# Side-chain substitutions in a minibinder against an ATP synthase delta/epsilon subunit

The target was the ATP synthase F1 complex delta/epsilon subunit N-terminal domain-containing protein from Actinomycetaceae.

Target sequence: MLDVNVVSRTESIWSGTASLVAAPSIDGEIGILPGRQPLLAAMARGTVRVKNGDSLVKEVKVLRGLISVDSDMVTILIDELDKN

Starting minibinder sequence: SVPSPVFDILERYLRIRNESKEALREVREELREEVEEIEKEESDPNIRKALVNALRTAIKIAEEALN

Predicted complex (target, then binder):
């Protein structure tokens, strides 16, 4: 299981466990499964989707931010949310 | 209410990580210093954990690129 933390510059938005995180990057969508090697990437405008099995447990619309992955810990750093 | 510089440091790391090993060593030291600062000064445990995890991931990737 992935341990997921979604934070902005000022607050913790959401945390929980997941089997999959899908995030938008400048090179296309990234799917994160358990066992992913270390990754740091800039997110593109889009929606982060946090899934547990077939269930969508969290969506975050992002204008700008970063994603990091290491040791099944996924960190979503939000610089600016997409309010549209 | 004080913005953390973690976003700015990580974005700079992403820009320079393939430019030179000297620039990468300098950012790595800046990343290490920021981990210490966040562990000392960030009082929200969820924000502290998230920021430290992201910074340490960048340090690990930088160390692998330098070796």
């Amino acid at each position: 299981m992935l341990d997921v933390n979604v934070v902005s510059r000022t607050e913790s938005i959401w945390s929980g466990t997941a089997s999959l995180v899908a995030a938008p990057s400048i090179d296309g969508e990234i799917g994160i499964l358990p066992g992913r090697q270390p990754l740091l990437a800039a997110m593109a405008r889009g929606t982060v989707r946090v899934k547990n099995g077939d269930s969508l447990v969290k969506e975050v619309k992002v204008l700008r931010g970063l994603i990091s992955v290491d040791s099944d810990m996924v960190t979503i750093l939000i610089d600016e949310l997409d309010k549209n | 209410s004080v913005p953390s510089p973690v976003f700015d440091i990580l974005e700079r790391y992403l820009r320079i990580r393939n430019e030179s090993k000297e620039a990468l060593r300098e950012v790595r030291e800046e990343l290490r210093e920021e981990v210490e600062e966040i562990e000392k000064e960030e009082s929200d445990p969820n924000i502290r954990k998230a920021l430290v995890n992201a910074l340490r991931t960048a340090i690990k990737i930088a160390e692998e690129a330098l070796n």

All structures were computed, and the effect of each substitution was judged from the predicted interface, not measured.

## Helices 1 and 3 against the target's strands

Round 1 made the substitution A50M in the starting binder and was predicted to weaken binding. A50, on helix 3, rested against target V7. Methionine kept that contact and reached target N5, but farther along the helix, binder A54 lost target L77 and binder T57 lost target S68. The longer side chain may have propped helix 3 away from the strands, at a cost that some new packing on helix 1 did not repay.

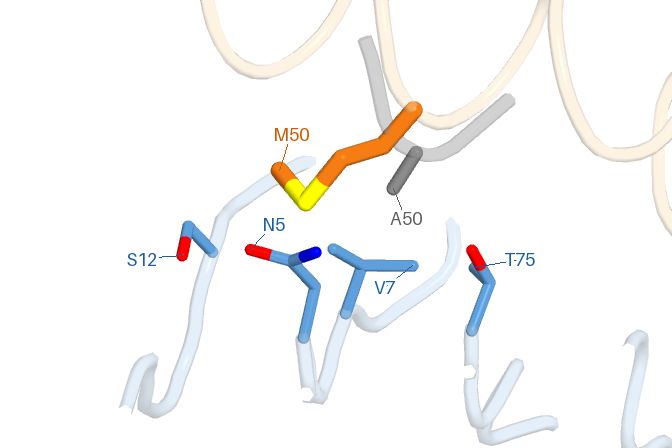
A50M, with the old side chain in gray, the new one in orange, and target N5, V7, S12 and T75 in blue. Dashes in these pictures mark polar contacts in a single prediction; the text counts only contacts that most of the models share.

In round 2, L10I+E11D+I47F was predicted to diminish binding greatly. On helix 1, I10 added target L40 to the leucine's contact with L66, whereas D11 lost the glutamate's packing on L66. On helix 3, position 47 exchanged target E11 and S12 for V7, S8, R9 and L77. The backbone hydrogen bond between binder S4 and target R9 also disappeared. New hydrophobic contacts were thus no guarantee of a better interface, though the loss could not be assigned to any one substitution.

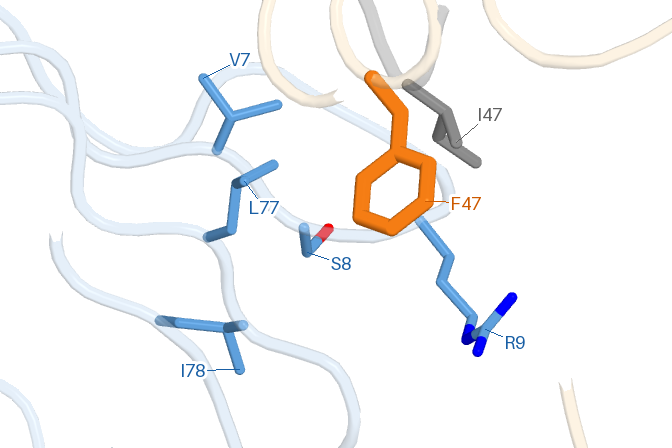
I47F near target V7, S8, R9 and L77, with the old binder laid onto the new pose.

Round 3 tested L10E+L14Y+A54V, which was predicted to be strongly deleterious. Binder L14 had covered target L40, A41 and A42, while tyrosine found no steady partner. Position 10 moved from target L66 to A42, and V54 touched target T75 as well as L77. Placing a carboxylate on a nonpolar patch while removing its leucine cover was a plausible cause, since a charged group pays heavily for giving up its water.

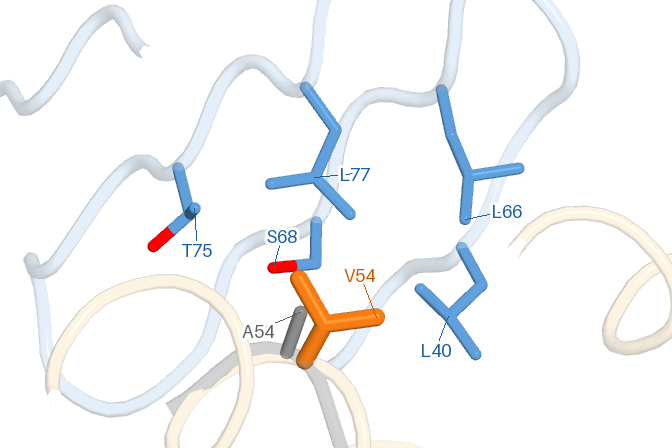
A54V among target L40, L66, S68, T75 and L77.

The combination in round 4, L14I+N53K+I61D, was predicted to weaken binding. I14 stayed on target L40 and A41 but traded A42 for L66, and K53 reached target D70 in addition to M73. Binder I61 had lain against target P38 and L39, and aspartate held neither. Losing that hydrophobic contact may have mattered, as may the separation of binder A54 from target L77, but the effects were not isolated.

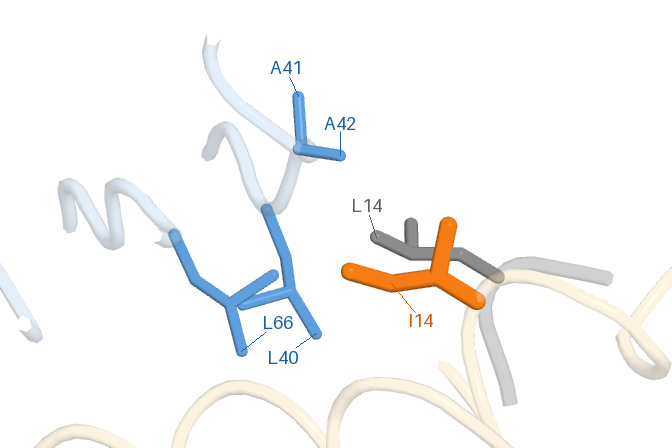
L14I beside target L40, A41, A42 and L66.

## Binder position 7 and the middle of helix 3

Round 5 introduced F7S+L14S+A54Y, and predicted binding fell sharply. In the parent sequence, still the starting design, F7 lay against target R9, L77, I78 and D79, L14 covered target L40 through A42, and A54 met target L77. The variant could not be placed on the target with confidence, so its contacts were unknown. Stripping large nonpolar groups from helix 1 while adding bulk to helix 3 may have spoiled the overall fit.

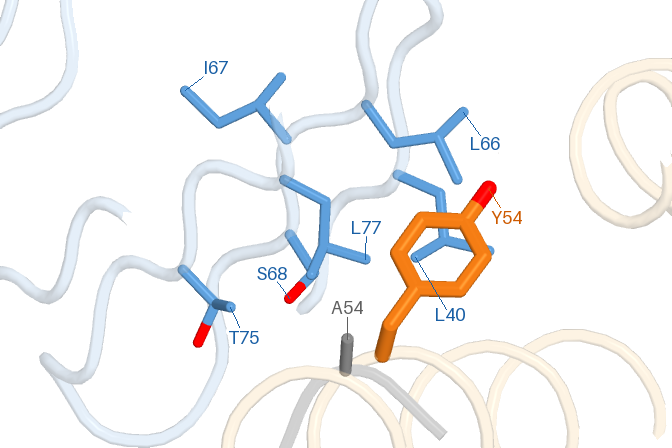
A54Y with target L40, L66, S68, T75 and L77.

In round 6, F7T+A50F+N53F was predicted to weaken binding greatly. T7 touched only target L66 in place of the phenylalanine's broad patch. The new rings on helix 3 spread widely, F50 from target V7 onto N5 and T75, and F53 from target M73 onto S68, V69, D70 and T75. Binder T57, however, lost target D70. As with A50M, the result was consistent with limited room under helix 3, although the change at position 7 could also have contributed.

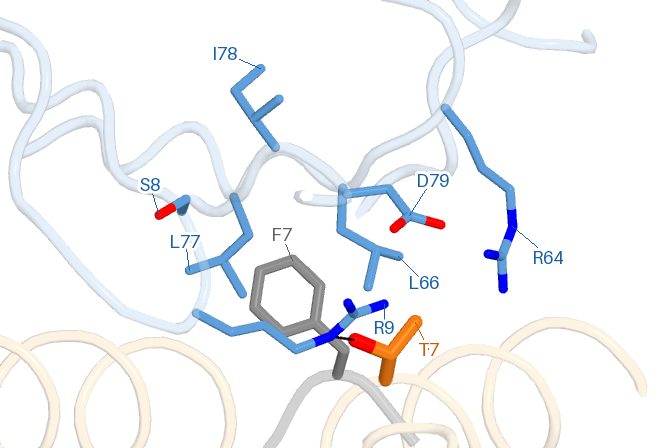
F7T near target R9, L66, L77, I78 and D79.

Round 7 combined F7S+E11R+N53D and was predicted to strengthen binding. Binder E11 had sat close to another negative charge, target D79. Arginine replaced that repulsion with a salt bridge, kept the packing on target L66 and hydrogen bonded to the backbone of G65, although it approached the positive R64. S7 gave up the aromatic packing but hydrogen bonded to D79, while D53 stayed beside target M73. Binder L10 and L51 also gained contacts with target L40 and L77, respectively.

Better complementarity to D79 was the likeliest explanation, though no substitution was tested alone. F7S had also been part of round 5, which showed why a combination says little about each of its members. All three substitutions were carried forward in the new parent sequence.

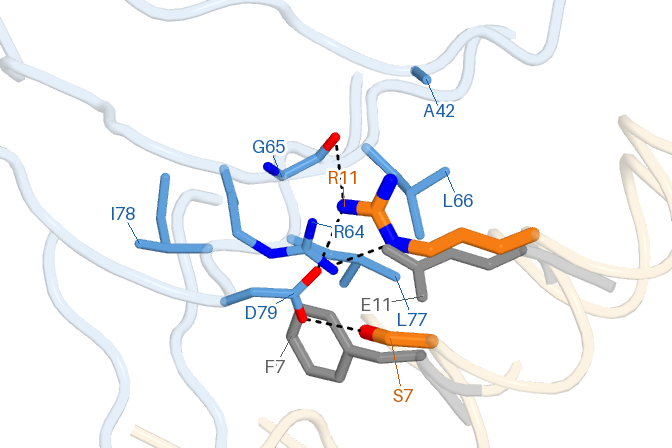
E11R and F7S with target R64, G65, L66 and D79.

A50E, in round 8, was predicted to be strongly deleterious. The alanine had packed against target V7, and with glutamate no reliable binding geometry emerged. Methionine, phenylalanine and glutamate had now all appeared here in poorer designs, methionine and glutamate as single substitutions. The position seemed to need a small side chain, and a charge beside the valine probably added to the penalty.

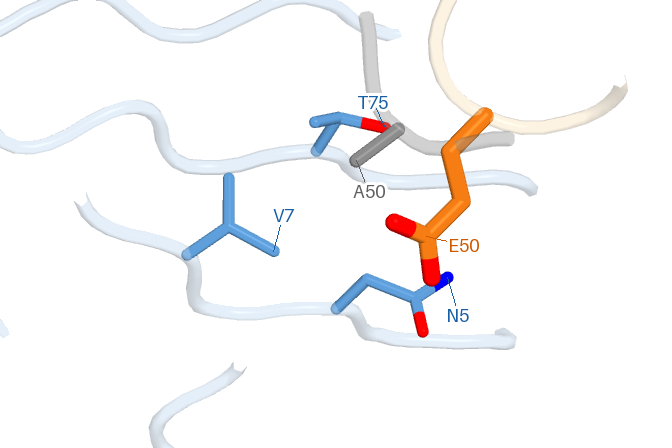
A50E beside target N5, V7 and T75.

## Helix 1 near target D79 and R9

Round 9 made R11Y, which was predicted to be neutral. Tyrosine gave up the salt bridge to target D79 but hydrogen bonded to both D79 and the G65 backbone, and it packed against target A42, L66 and D79. It also removed the positive charge near target R64. A side chain that could cover L66 and donate hydrogen bonds apparently served about as well with or without a charge. The parent sequence kept R11.

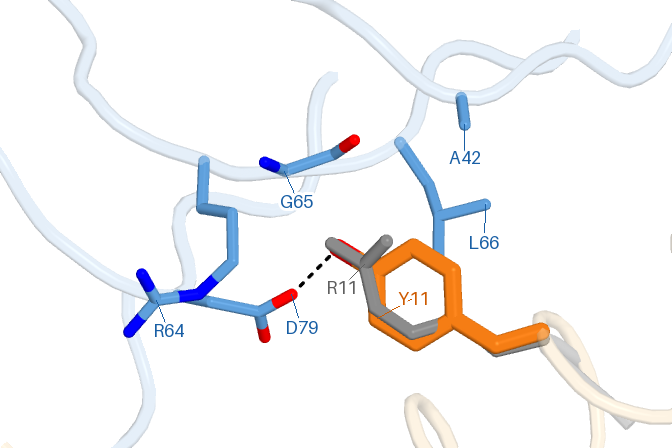
R11Y among target A42, R64, G65, L66 and D79.

Round 10 made P3F, which was predicted to boost binding. The proline, at the start of helix 1, had only grazed target R9, R64 and D79. Phenylalanine settled against target S8, R9, L77, I78 and D79, much the same surface that binder F7 had vacated. Binder R11 gained packing on target R64, while binder S4 and I47 eased away from target R9 and T10. The gain probably came from restoring an aromatic cover to this patch while S7 and R11 kept their polar bonds to D79. F3 joined the parent sequence.

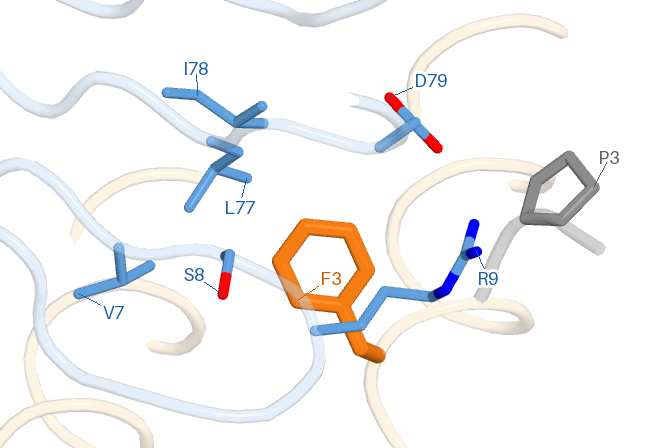
P3F with target S8, R9, L77, I78 and D79, the old binder being laid onto the new pose.

## The rim of the interface and beyond

In round 11, N67Q left predicted binding essentially unchanged. Neither amide made steady contact with the target from the binder's C-terminal loop, so this conservative exchange had little to act on. It was not kept.

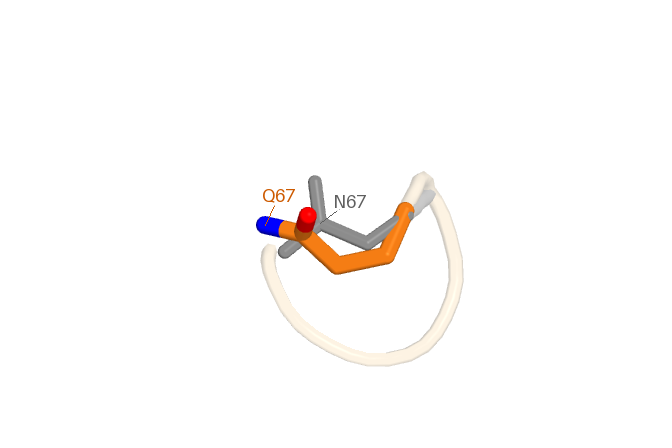
N67Q, with no target residue close enough to be drawn.

N46K, in round 12, was predicted to be neutral. Asparagine and lysine both leaned on target S12 from helix 3, and the added positive charge formed no salt bridge. N46 remained in the parent sequence.

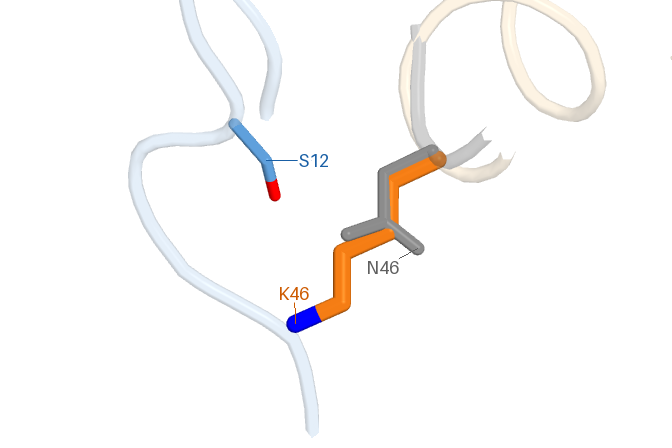
N46K next to target S12.

Round 13 tested S4D and was predicted neither to strengthen nor to weaken binding. Serine had only brushed target R9, whereas aspartate packed against it and formed a salt bridge. The same carboxylate also lay close to target D79, so attraction and repulsion may have cancelled. A new charge has to be weighed against all of its charged neighbours. S4 was retained.

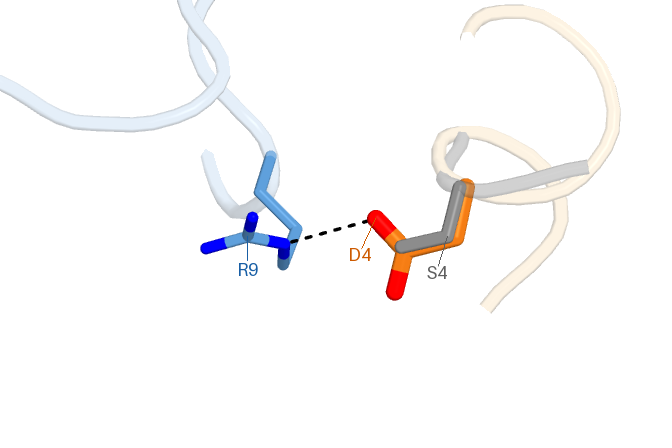
S4D next to target R9.

In round 14, D8A had no appreciable effect on predicted binding. Although position 8 sat on helix 1 next to S7, neither aspartate nor alanine engaged the target steadily. Consecutive residues in a helix point in different directions, so neighbours can have very different roles. The parent sequence stayed as it was.

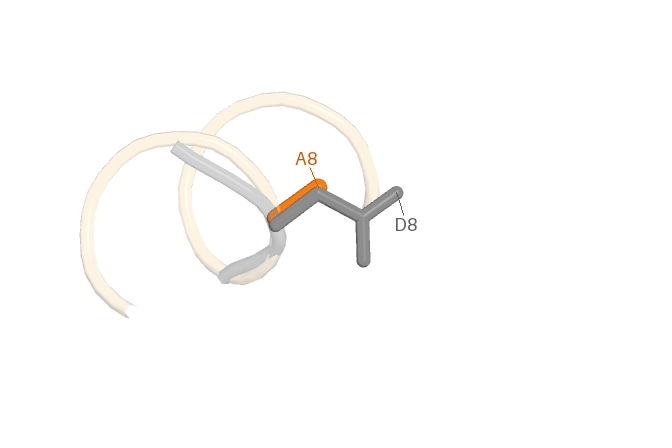
D8A, with no target residue near enough to be shown.

## The surfaces around target D70 and L77

Round 15 brought Y13F+T57N+N67Q, a combination predicted to be neutral. F13 rested on target L40 as tyrosine had, suggesting that the ring mattered more than the hydroxyl. T57 had packed against target S68 and D70; asparagine kept D70 and hydrogen bonded to S68 and to the backbones of target L39 and V69. Q67 stayed out of contact. Meanwhile binder L10, L14 and A54 lost target L40, A42 and L77, respectively, so the polar gains may have been offset by looser nonpolar packing. None of the three was adopted.

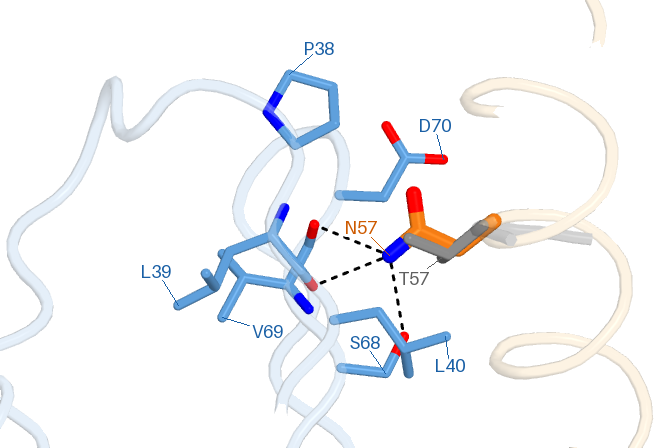
T57N among target P38, L39, S68, V69 and D70.

D53E, in round 16, was predicted to make little difference. Aspartate had made only glancing contact with target S68, M73 and T75. The longer glutamate packed against M73 but brought its charge near target D70, perhaps an even trade. D53 stayed.

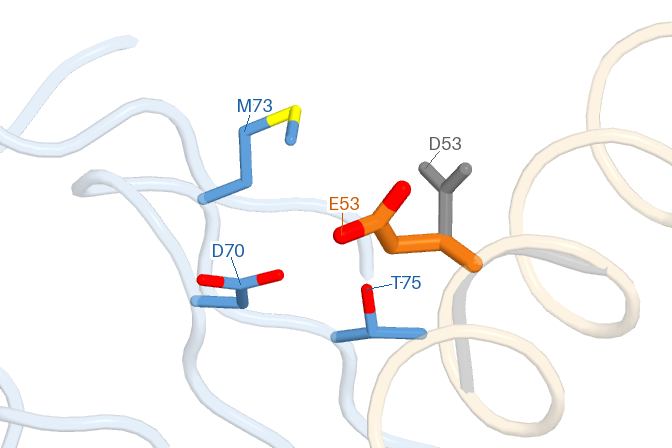
D53E near target D70, M73 and T75.

Round 17 tested F3I+S7G+K60I, which was predicted to diminish binding. I3 merely skimmed target R9 and left the rest of the phenylalanine's patch uncovered. G7 lost the hydrogen bond to target D79, and I60 kept target P38 but lost the salt bridge to D70. Binder R11 also gave up its packing on target R64 and its hydrogen bond to the G65 backbone. Each substitution removed an interaction, so any or all could have been responsible, and none was kept.

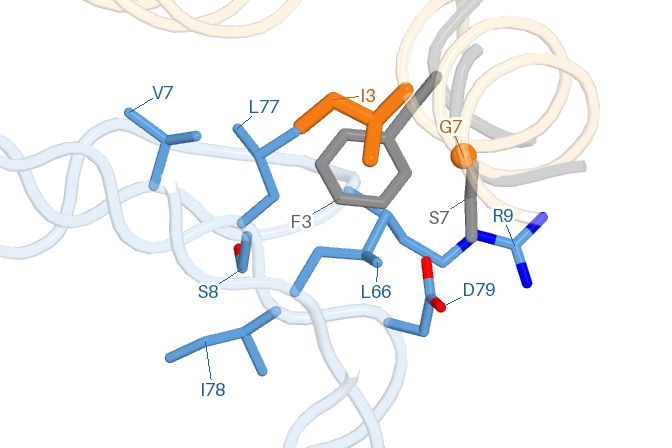
F3I and S7G with target R9, L66, L77, I78 and D79.

In round 18, D53S was predicted to be neutral. Serine replaced the aspartate's light contacts with a hydrogen bond to target T75. With aspartate, glutamate and serine faring alike, position 53 appeared tolerant of polar side chains and did not need its negative charge. The parent sequence was unchanged.

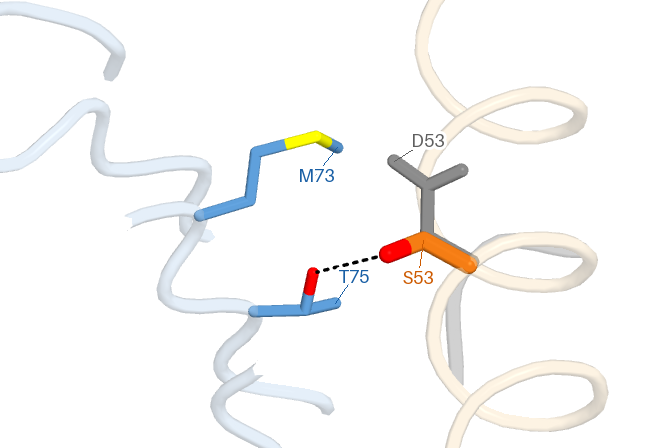
D53S beside target M73 and T75.

Round 19 made F3A and was predicted to weaken binding. Alanine touched only target R9, losing the ring's contacts with S8, L77, I78 and D79. This suggested that the benefit of P3F came from the phenylalanine's packing rather than simply from removing proline. F3 was retained.

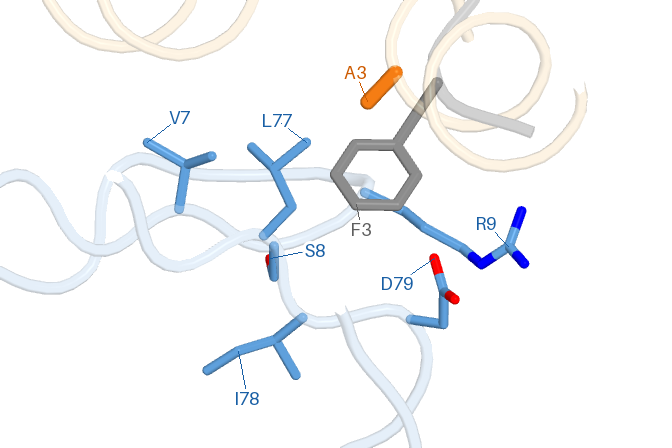
F3A near target S8, R9, L77, I78 and D79.

## The whole interface

The best design was the one from round 10, carrying P3F+F7S+E11R+N53D. It was predicted to bind more strongly than the starting design, and its interface was modelled with confidence.

Final sequence: SVFSPVSDILRRYLRIRNESKEALREVREELREEVEEIEKEESDPNIRKALVDALRTAIKIAEEALN

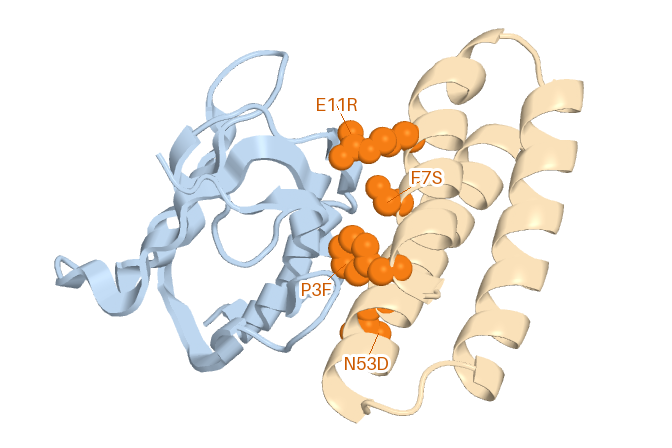
The final complex, with the target in pale blue, the binder in pale orange and the side chains that differ from the start as orange spheres.

On helix 1, the predictions favored a phenylalanine at position 3 to cover target S8, R9 and L77 through D79. They also favored hydrogen bond donors facing D79: serine at position 7, whose separate contribution was not established, and arginine or tyrosine at position 11, which also covered target L66. Binder L10, Y13 and L14 supplied the nonpolar cover for target L40, A41, A42 and L66.

On helix 3, the predictions favored a small residue at position 50, alanine against target V7. The best design also had A54 and L51 on target L77, T57 on target S68 and D70, K60 paired with D70, and I61 on target P38 and L39. None of these five was changed alone, so their importance was less certain. Binder positions 4, 8, 46, 53 and 67 tolerated the single substitutions tried, and an extra salt bridge or hydrogen bond among them brought no predicted gain.

The predictions most clearly disfavored bulk or charge at position 50 and loss of the ring at position 3. From combinations only, they also argued against acidic residues at the nonpolar positions 10 and 61, and at position 11 beside target D79.